# Engineering a Nanobody Against a GIY-YIG Nuclease Family Protein

The target is a GIY-YIG nuclease family protein from Nevskiaceae.

Target sequence: MPDSPAPAPWYVYMLECTGDLLYTGVTPDVAQRFEKHRSGRGAAFTRINPPLRVLAALACENRSAALKAEAALKKRRRPAKLAWVRENPWPT

Starting nanobody, numbered sequentially along the chain: QVQLQESGGGLVQAGGSLRLSCAVSGSISRIVIMGWYRQAPGKQREFVASIFDNGSTRYRDSVKGRFTISRDNAKNTVYLQMNSLKPEDTAVYYCNAKVFLSSGSGVSKNYWGQGTQVTVSS

The predicted pose of the binder on its target:
Amino acid sequence: MPDSPAPAPWYVYMLECTGDLLYTGVTPDVAQRFEKHRSGRGAAFTRINPPLRVLAALACENRSAALKAEAALKKRRRPAKLAWVRENPWPT
Amino acid sequence: QVQLQESGGGLVQAGGSLRLSCAVSGSISRIVIMGWYRQAPGKQREFVASIFDNGSTRYRDSVKGRFTISRDNAKNTVYLQMNSLKPEDTAVYYCNAKVFLSSGSGVSKNYWGQGTQVTVSS
Repeated sequence: MPDSPAPAPWYVYMLECTGDLLYTGVTPDVAQRFEKHRSGRGAAFTRINPPLRVLAALACENRSAALKAEAALKKRRRPAKLAWVRENPWPT
Repeated sequence: QVQLQESGGGLVQAGGSLRLSCAVSGSISRIVIMGWYRQAPGKQREFVASIFDNGSTRYRDSVKGRFTISRDNAKNTVYLQMNSLKPEDTAVYYCNAKVFLSSGSGVSKNYWGQGTQVTVSS
């Protein structure tokens, strides 16, 4: 039997930006958020370093869980961030 | 523990069809996304198709119109109908699922199948 509709998940995601830079954020809608970044309305970082593509994203049950995952991901050094990207591919 | 079991691969003539299946079992709260990736020898793994639990789908451009992904939530199974197959579709096809575990921390995990070979002869 199908369950009642579950709440929409939140996502922790990572973008490839110009200059070989990585940007980490959270959103309930990865595609919509990526377009905000592309149009220069997402964040100061991605206005200065335009986003190229979504590298990865991971579903979280709510915003609080996504924020915790984001904080943990931001603390990782670049090789560990790239390992996370390989483990969490996103259909783009 | 979560397991993905793929089936339906094989050898097929160009222009032919195959249907891949992947059943997901284990202590699962919710399967957010199910999908297929493929890898040909000497190449990087590439996205093929995905289906979200809200029913939306995504396709790699080169398979759009030829491949159809579908999902049977009662069976926790994803299907990939592959029509008008071409030699360039030859690869090992891997099932992927993004899953919230019953005992999970509120962060999903990716699980992968062992892969099933699809070979398209000219």

All structures and binding outcomes here are computed predictions, not measurements.

## Round 1: Ser50Ala

Versus the starting design, Ser50Ala is predicted to bind better. Binder position 50, in CDR2, rests against target Pro91 with either side chain. A proline ring offers a hydroxyl no hydrogen-bonding partner, so the nonpolar methyl of alanine is probably the better match. This variant becomes the incumbent, the design on which further substitutions are made.

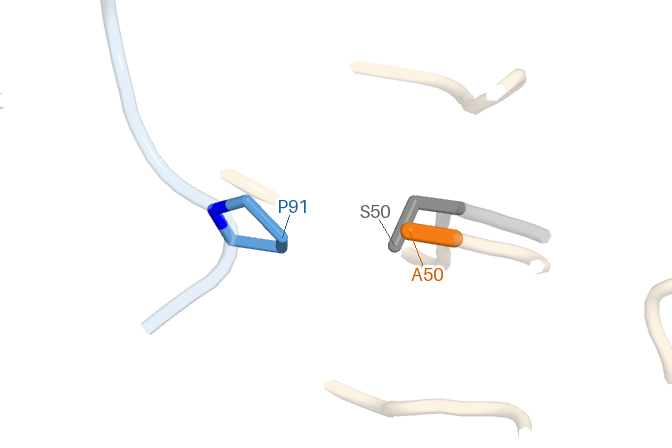
Ser50Ala beside target Pro91, with the old side chain in gray, the new one in orange and the target in blue. These views use one predicted model apiece and draw its polar contacts as dashes; only those that persist from model to model count as bonds in the text.

## Round 2: Ser108Asn

Ser108Asn is predicted to be affinity-neutral. Like serine, asparagine at this CDR3 position lies against target Ala59 and hydrogen-bonds to its backbone through both main chain and side chain, which plausibly explains the tie. Elsewhere, binder Arg30 shifts its packing from target Ala6 to Pro9. The incumbent keeps serine.

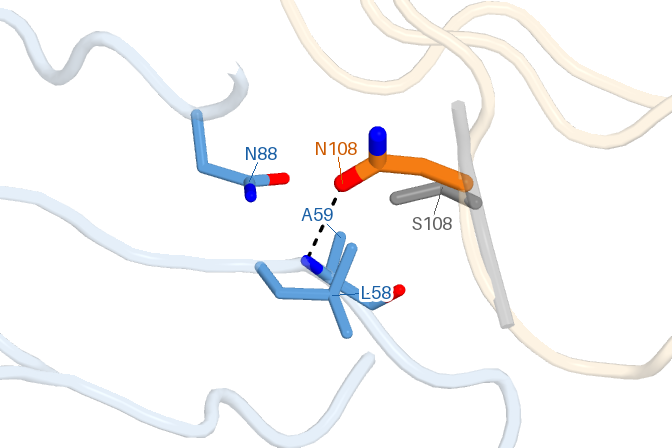
Ser108Asn with target Leu58, Ala59 and Asn88.

## Round 3: Val32Tyr/Phe100Tyr

With Val32Tyr/Phe100Tyr in the binder, predicted binding worsens greatly. In CDR1, Tyr32 keeps valine's contact with target Ala59 and also reaches Pro9. In CDR3, Tyr100 still covers target Ala59, Cys60 and Glu61, and adds hydrogen bonds to the backbone of Cys60 and Glu61. These added contacts do not explain the loss, and neither substitution can be blamed alone. Both are discarded.

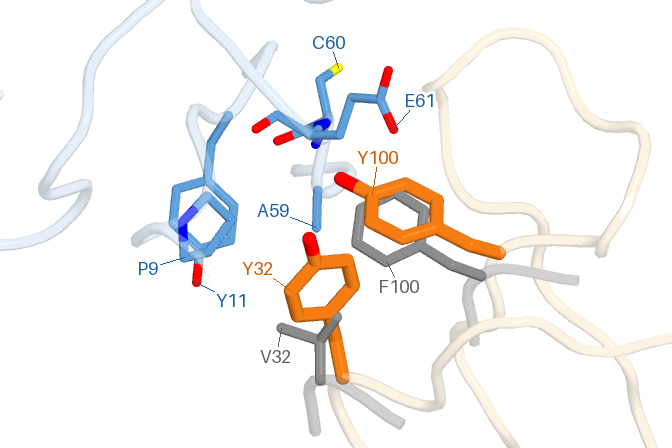
Val32Tyr/Phe100Tyr with target Pro9, Tyr11, Ala59, Cys60 and Glu61.

## Round 4: Ile33Leu/Ser108Ala

Versus the incumbent, Ile33Leu/Ser108Ala is expected to bind about equally well. Leucine in CDR1 meets target Trp90 as isoleucine does. Binder Ala108 gives up the side-chain hydrogen bond to target Ala59 but retains the main-chain bond and the packing, suggesting that the serine hydroxyl is dispensable. Binder Phe47 also loses contact with target Thr92. Neither substitution is carried forward.

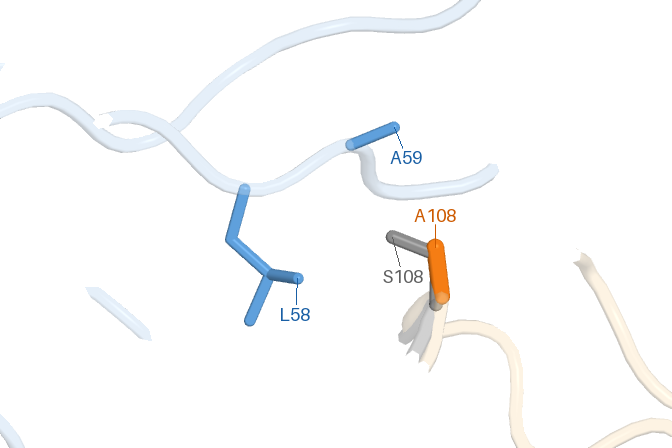
Ser108Ala with target Leu58 and Ala59.

## Round 5: Ser102Gly/Val107Glu

Ser102Gly/Val107Glu is modelled as affinity-enhancing. Both positions lie in CDR3. Ser102 has no steady contact, and its glycine replacement only grazes target Glu61. Binder Val107 lies against target Leu58 and Cys60, whereas glutamate keeps Leu58 and extends to Ala69 in a target helix. Binder Val32 meanwhile loses its contact with target Ala59.

The longer side chain may bridge strand and helix, or glycine may let the loop settle more comfortably, but the effects cannot be separated. Both substitutions enter the incumbent.

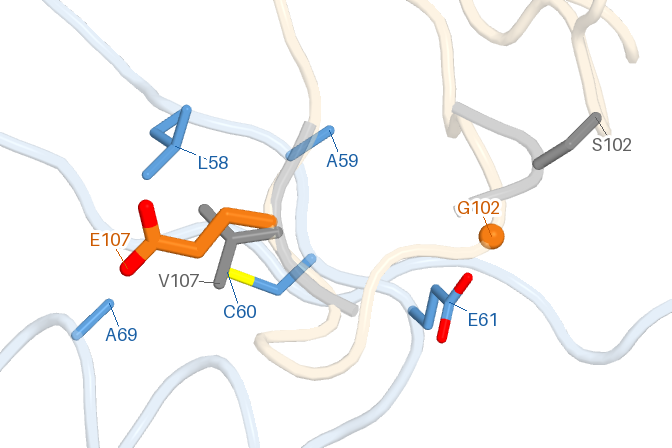
Ser102Gly/Val107Glu with target Leu58, Ala59, Cys60, Glu61 and Ala69.

## Round 6: Lys98Phe

With Lys98Phe in the binder, computed binding worsens sharply. Lys98, in CDR3, donates a hydrogen bond to the backbone of target Pro89. Phenylalanine cannot do so and leans on target Leu58 instead. A rigid, bulky ring may fit poorly here despite finding a hydrophobic partner. The incumbent stands.

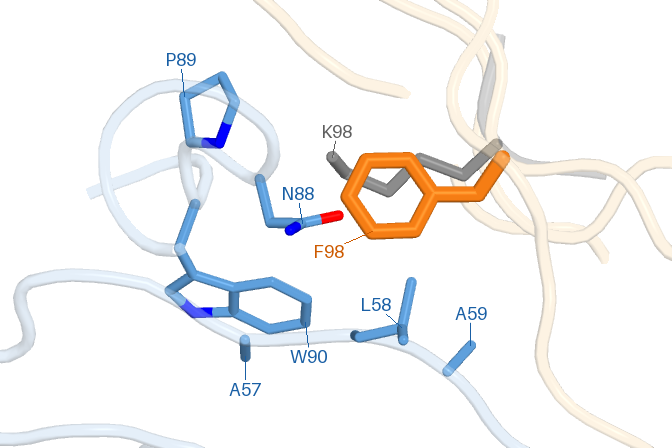
Lys98Phe with target Leu58, Pro89, Trp90 and their neighbors.

## Round 7: Lys98Asn

Versus the incumbent, Lys98Asn is predicted to bind better. Asparagine also forfeits the bond to target Pro89 and only brushes Leu58 and Ala59, while binder Val32 regains its contact with target Ala59. The lysine bond therefore appears unnecessary, and phenylalanine's penalty more likely reflects its bulk or nonpolar character. A compact, neutral amide may let neighboring residues seat properly. Asn98 joins the incumbent.

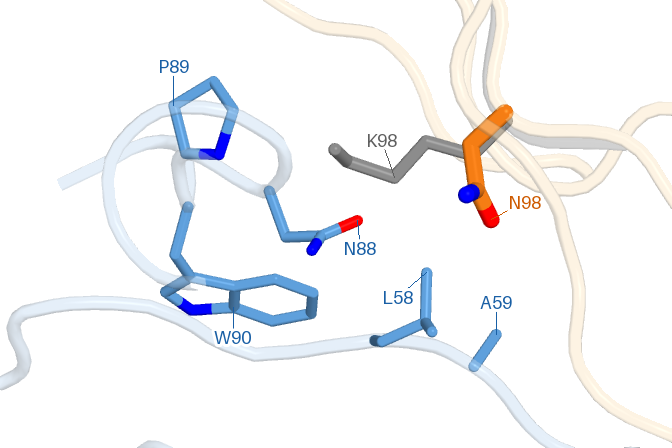
Lys98Asn with target Leu58, Ala59, Asn88, Pro89 and Trp90.

## Round 8: Ile33Tyr

Ile33Tyr is computed to be affinity-neutral. The CDR1 side chain exchanges packing against target Trp90 for packing against the adjacent Pro91. The new contact seems to be worth about as much as the old, and isoleucine stays.

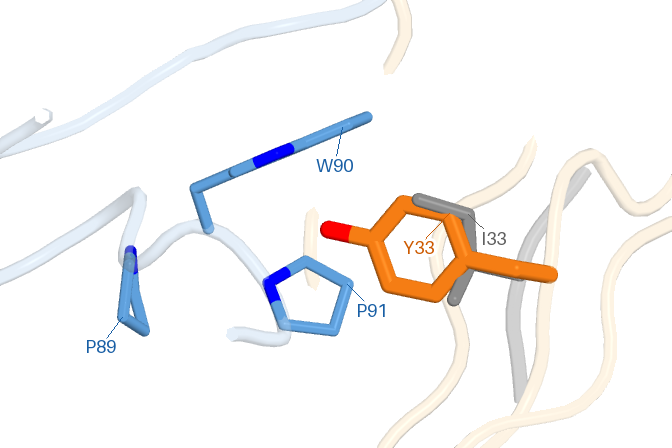
Ile33Tyr with target Pro89, Trp90 and Pro91.

## Round 9: Phe52Tyr

With Phe52Tyr in the binder, predicted binding worsens. Phe52, in CDR2, sits against target Trp90 and Pro91, but tyrosine makes only glancing contact with them. Binder Phe47 also loses target Thr92, and binder Arg58 loses its hydrogen bond to the target Pro91 backbone. The added hydroxyl may displace the ring and unsettle its neighbors. Phenylalanine is retained.

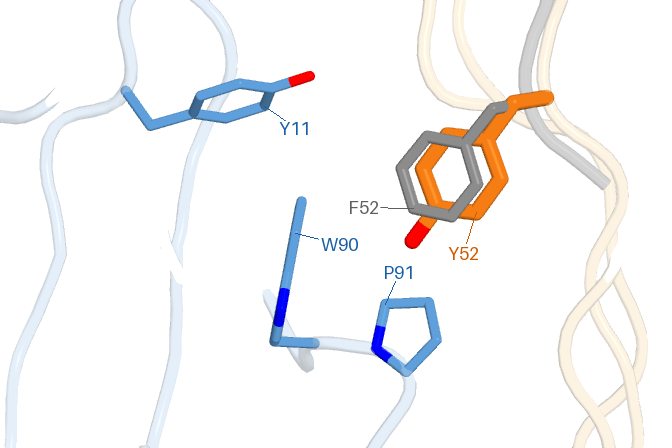
Phe52Tyr with target Tyr11, Trp90 and Pro91.

## Round 10: Ser108Leu

Versus the incumbent, Ser108Leu is expected to bind far worse. Serine hydrogen-bonds to the backbone of target Ala59, but the leucine variant cannot be placed reliably, so its contacts are unknown. Since asparagine and alanine are tolerated in earlier rounds, the difficulty may be a branched, wholly nonpolar side chain crowding the paired backbones. Serine stays.

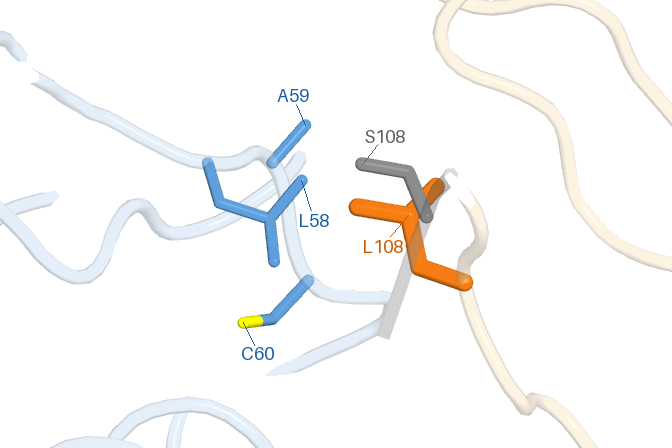
Ser108Leu with target Leu58, Ala59 and Cys60.

## Round 11: Asn110Lys

Asn110Lys is predicted to be strongly affinity-reducing. Asn110, in CDR3, hydrogen-bonds to target Asn88, whereas lysine lies along Glu87, Asn88 and Pro89 without that bond. Binder Val32 parts from target Ala59, and binder Arg45 and Arg58 lose their bonds to the target backbone at Arg86 and Pro91, respectively. The long, charged side chain appears to disturb the interface well beyond its own site, and it is rejected.

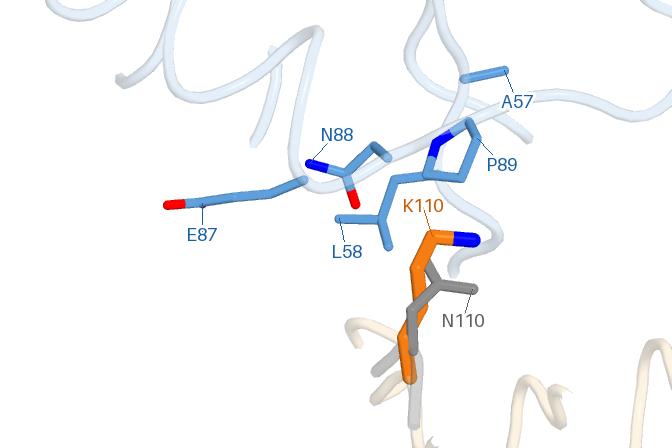
Asn110Lys with target Glu87, Asn88, Pro89 and their neighbors.

## Round 12: Phe52Met/Gly106Ser

With Phe52Met/Gly106Ser in the binder, modelled binding worsens. Methionine keeps contact with target Trp90 but not Pro91. In CDR3, Ser106 preserves glycine's main-chain hydrogen bond with target Glu61, although neighboring binder Glu107 no longer reaches target Ala69. Reduced packing at either site could be responsible, and neither substitution is kept.

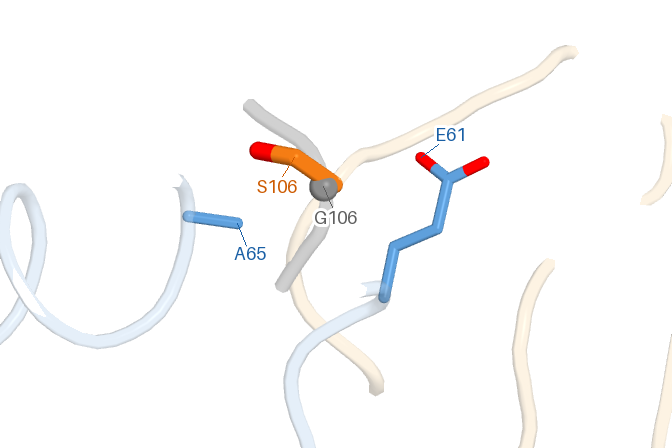
Gly106Ser with target Glu61 and Ala65.

## Round 13: Phe52Tyr/Glu107Asp

Versus the incumbent, Phe52Tyr/Glu107Asp is predicted to bind far worse. Tyrosine packs against target Trp90 but not Pro91, and binder Phe47 and Arg58 lose the same contacts as in round 9. Aspartate, a methylene shorter than glutamate, merely skims target Leu58, Ala69 and nearby residues. Because Phe52Tyr alone costs less, the shorter side chain probably adds to the penalty, which suggests that negative charge is not enough at binder position 107. The incumbent is unchanged.

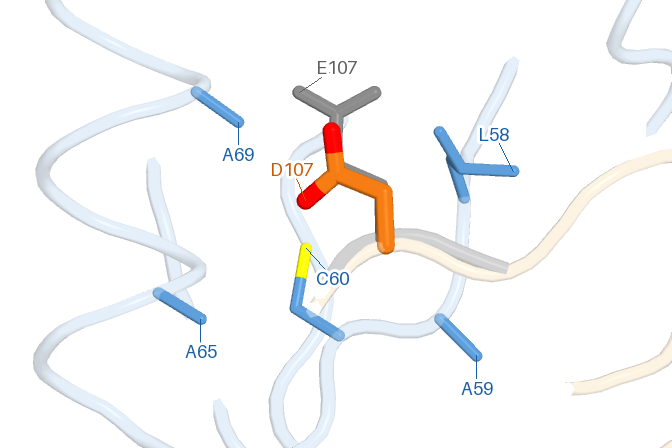
Glu107Asp with target Leu58, Ala59, Cys60, Ala65 and Ala69.

## Round 14: Asn110His

Asn110His is modelled as affinity-reducing. Histidine rests against target Asn88 and Pro89 but does not reproduce the hydrogen bond to Asn88. Its ring is polar, yet presumably holds its nitrogens in positions that cannot stand in for the amide. Asparagine is retained.

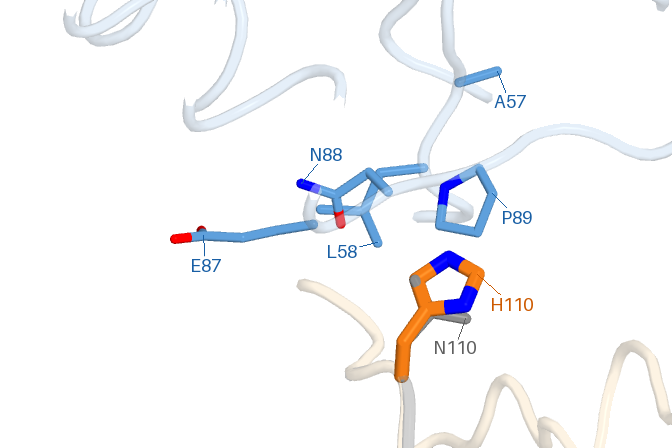
Asn110His with target Asn88, Pro89 and their neighbors.

## Round 15: Asn110Phe

With Asn110Phe in the binder, predicted binding worsens greatly. The ring contacts target Leu58, Asn88 and Pro89 but has no polar group to bond with Asn88. Hydrophobic contact seems a poor exchange for that bond, and histidine's smaller, polar ring may explain its milder penalty. The substitution is dropped.

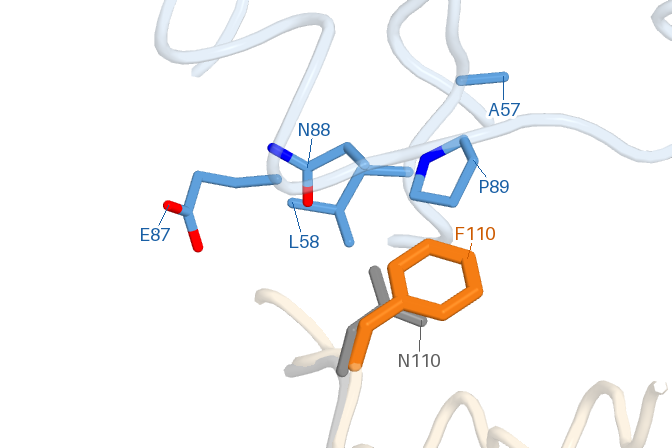
Asn110Phe with target Ala57, Leu58, Glu87, Asn88 and Pro89.

## Round 16: Ser105Lys

Versus the incumbent, Ser105Lys is expected to bind about equally well. Either side chain at this CDR3 position has only marginal contact with target Ala65. The site probably faces mostly solvent, where extra length and charge are easily accommodated. The incumbent keeps serine.

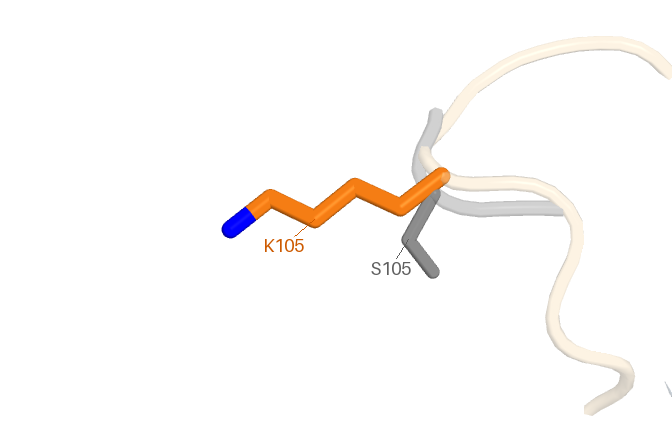
Ser105Lys, with no target residue near enough to be drawn.

## Round 17: Asn98Asp

Asn98Asp is computed to be strongly affinity-reducing. Asparagine lightly touches target Leu58 and Ala59, while the aspartate variant yields no dependable bound structure for comparison. The side chains are nearly the same size, so charge is the likely cause: a carboxylate is costly to strip of water beside nonpolar residues. Asparagine stays.

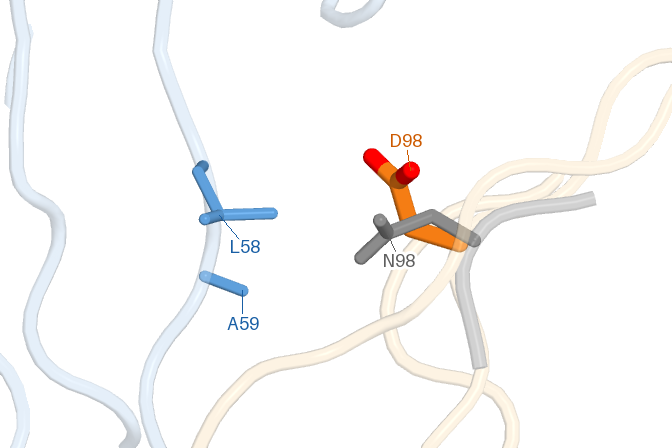
Asn98Asp with target Leu58 and Ala59.

## Round 18: Asn110Asp

With Asn110Asp in the binder, predicted binding worsens sharply. Aspartate touches target Pro89 but loses the hydrogen bond to Asn88, and binder Arg45 loses its bond to the target Arg86 backbone. Matching asparagine's shape is apparently insufficient. Every replacement tried here lacks the bond to target Asn88, which points to a need for the neutral amide. The incumbent stands.

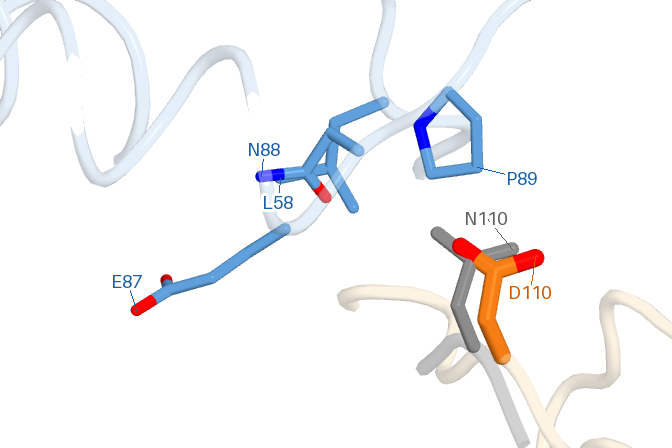
Asn110Asp with target Leu58, Glu87, Asn88 and Pro89.

## Round 19: Arg30Gln

Versus the incumbent, Arg30Gln is predicted to bind about equally well. Arg30, in CDR1, hydrogen-bonds to the backbone of target Pro7, whereas glutamine finds no lasting partner. That bond seems to contribute little, perhaps because the target's N-terminal loop is mobile. Arginine is retained.

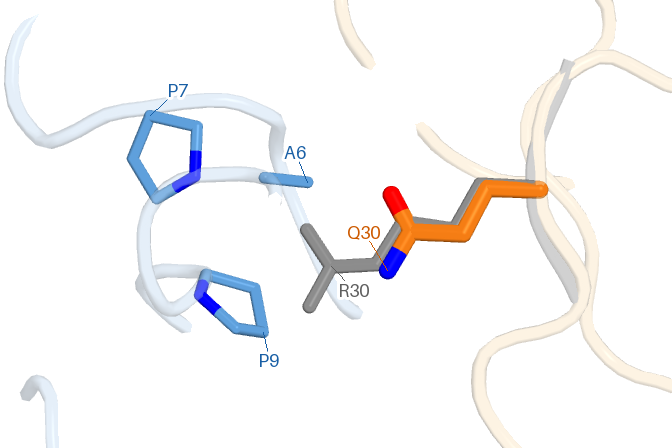
Arg30Gln with target Ala6, Pro7 and Pro9.

## The resulting design

The best design is the incumbent from round 7, carrying Ser50Ala/Lys98Asn/Ser102Gly/Val107Glu. It is predicted to bind far better than the starting nanobody, and its interface is modelled with confidence.

Final sequence: QVQLQESGGGLVQAGGSLRLSCAVSGSISRIVIMGWYRQAPGKQREFVAAIFDNGSTRYRDSVKGRFTISRDNAKNTVYLQMNSLKPEDTAVYYCNANVFLGSGSGESKNYWGQGTQVTVSS

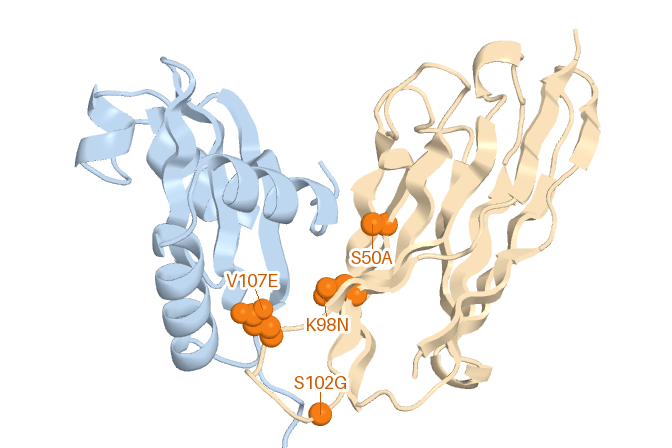
The whole final complex, with the target in pale blue, the binder in pale orange and the side chains that differ from the start as orange spheres.

## What this target wants from a binder

The predictions favor a binder that holds both the target's Leu58–Cys60 strand and its C-terminal loop. Along the strand, binder Ser108 and Gly106 make main-chain hydrogen bonds with target Ala59 and the nearby Glu61, while binder Val32 and Phe100 supply packing. Binder position 108 accepts a small or compact polar residue, and position 98 does best with neutral asparagine. Glutamate at 107, introduced together with Gly102, is favored, probably for its reach to target Ala69.

At the target's C-terminal loop, the predictions favor largely nonpolar packing around Pro89, Trp90 and Pro91. On the binder, this comes from a small Ala50, an aromatic Phe52, a fairly permissive hydrophobic position 33, and the unvaried framework residues Tyr37, Phe47 and Trp112. Binder Asn110 adds a hydrogen bond to target Asn88 that no tested alternative replaces. Binder positions 30 and 105 appear to matter little.

The predictions argue against leucine at 108, phenylalanine or aspartate at 98, tyrosine at 52, paired tyrosines at 32 and 100, and replacing Asn110. Phe52Met/Gly106Ser is also disfavored, as is probably a shorter acid at 107. On this surface, they reward side chains of matching size and polarity more than added contact.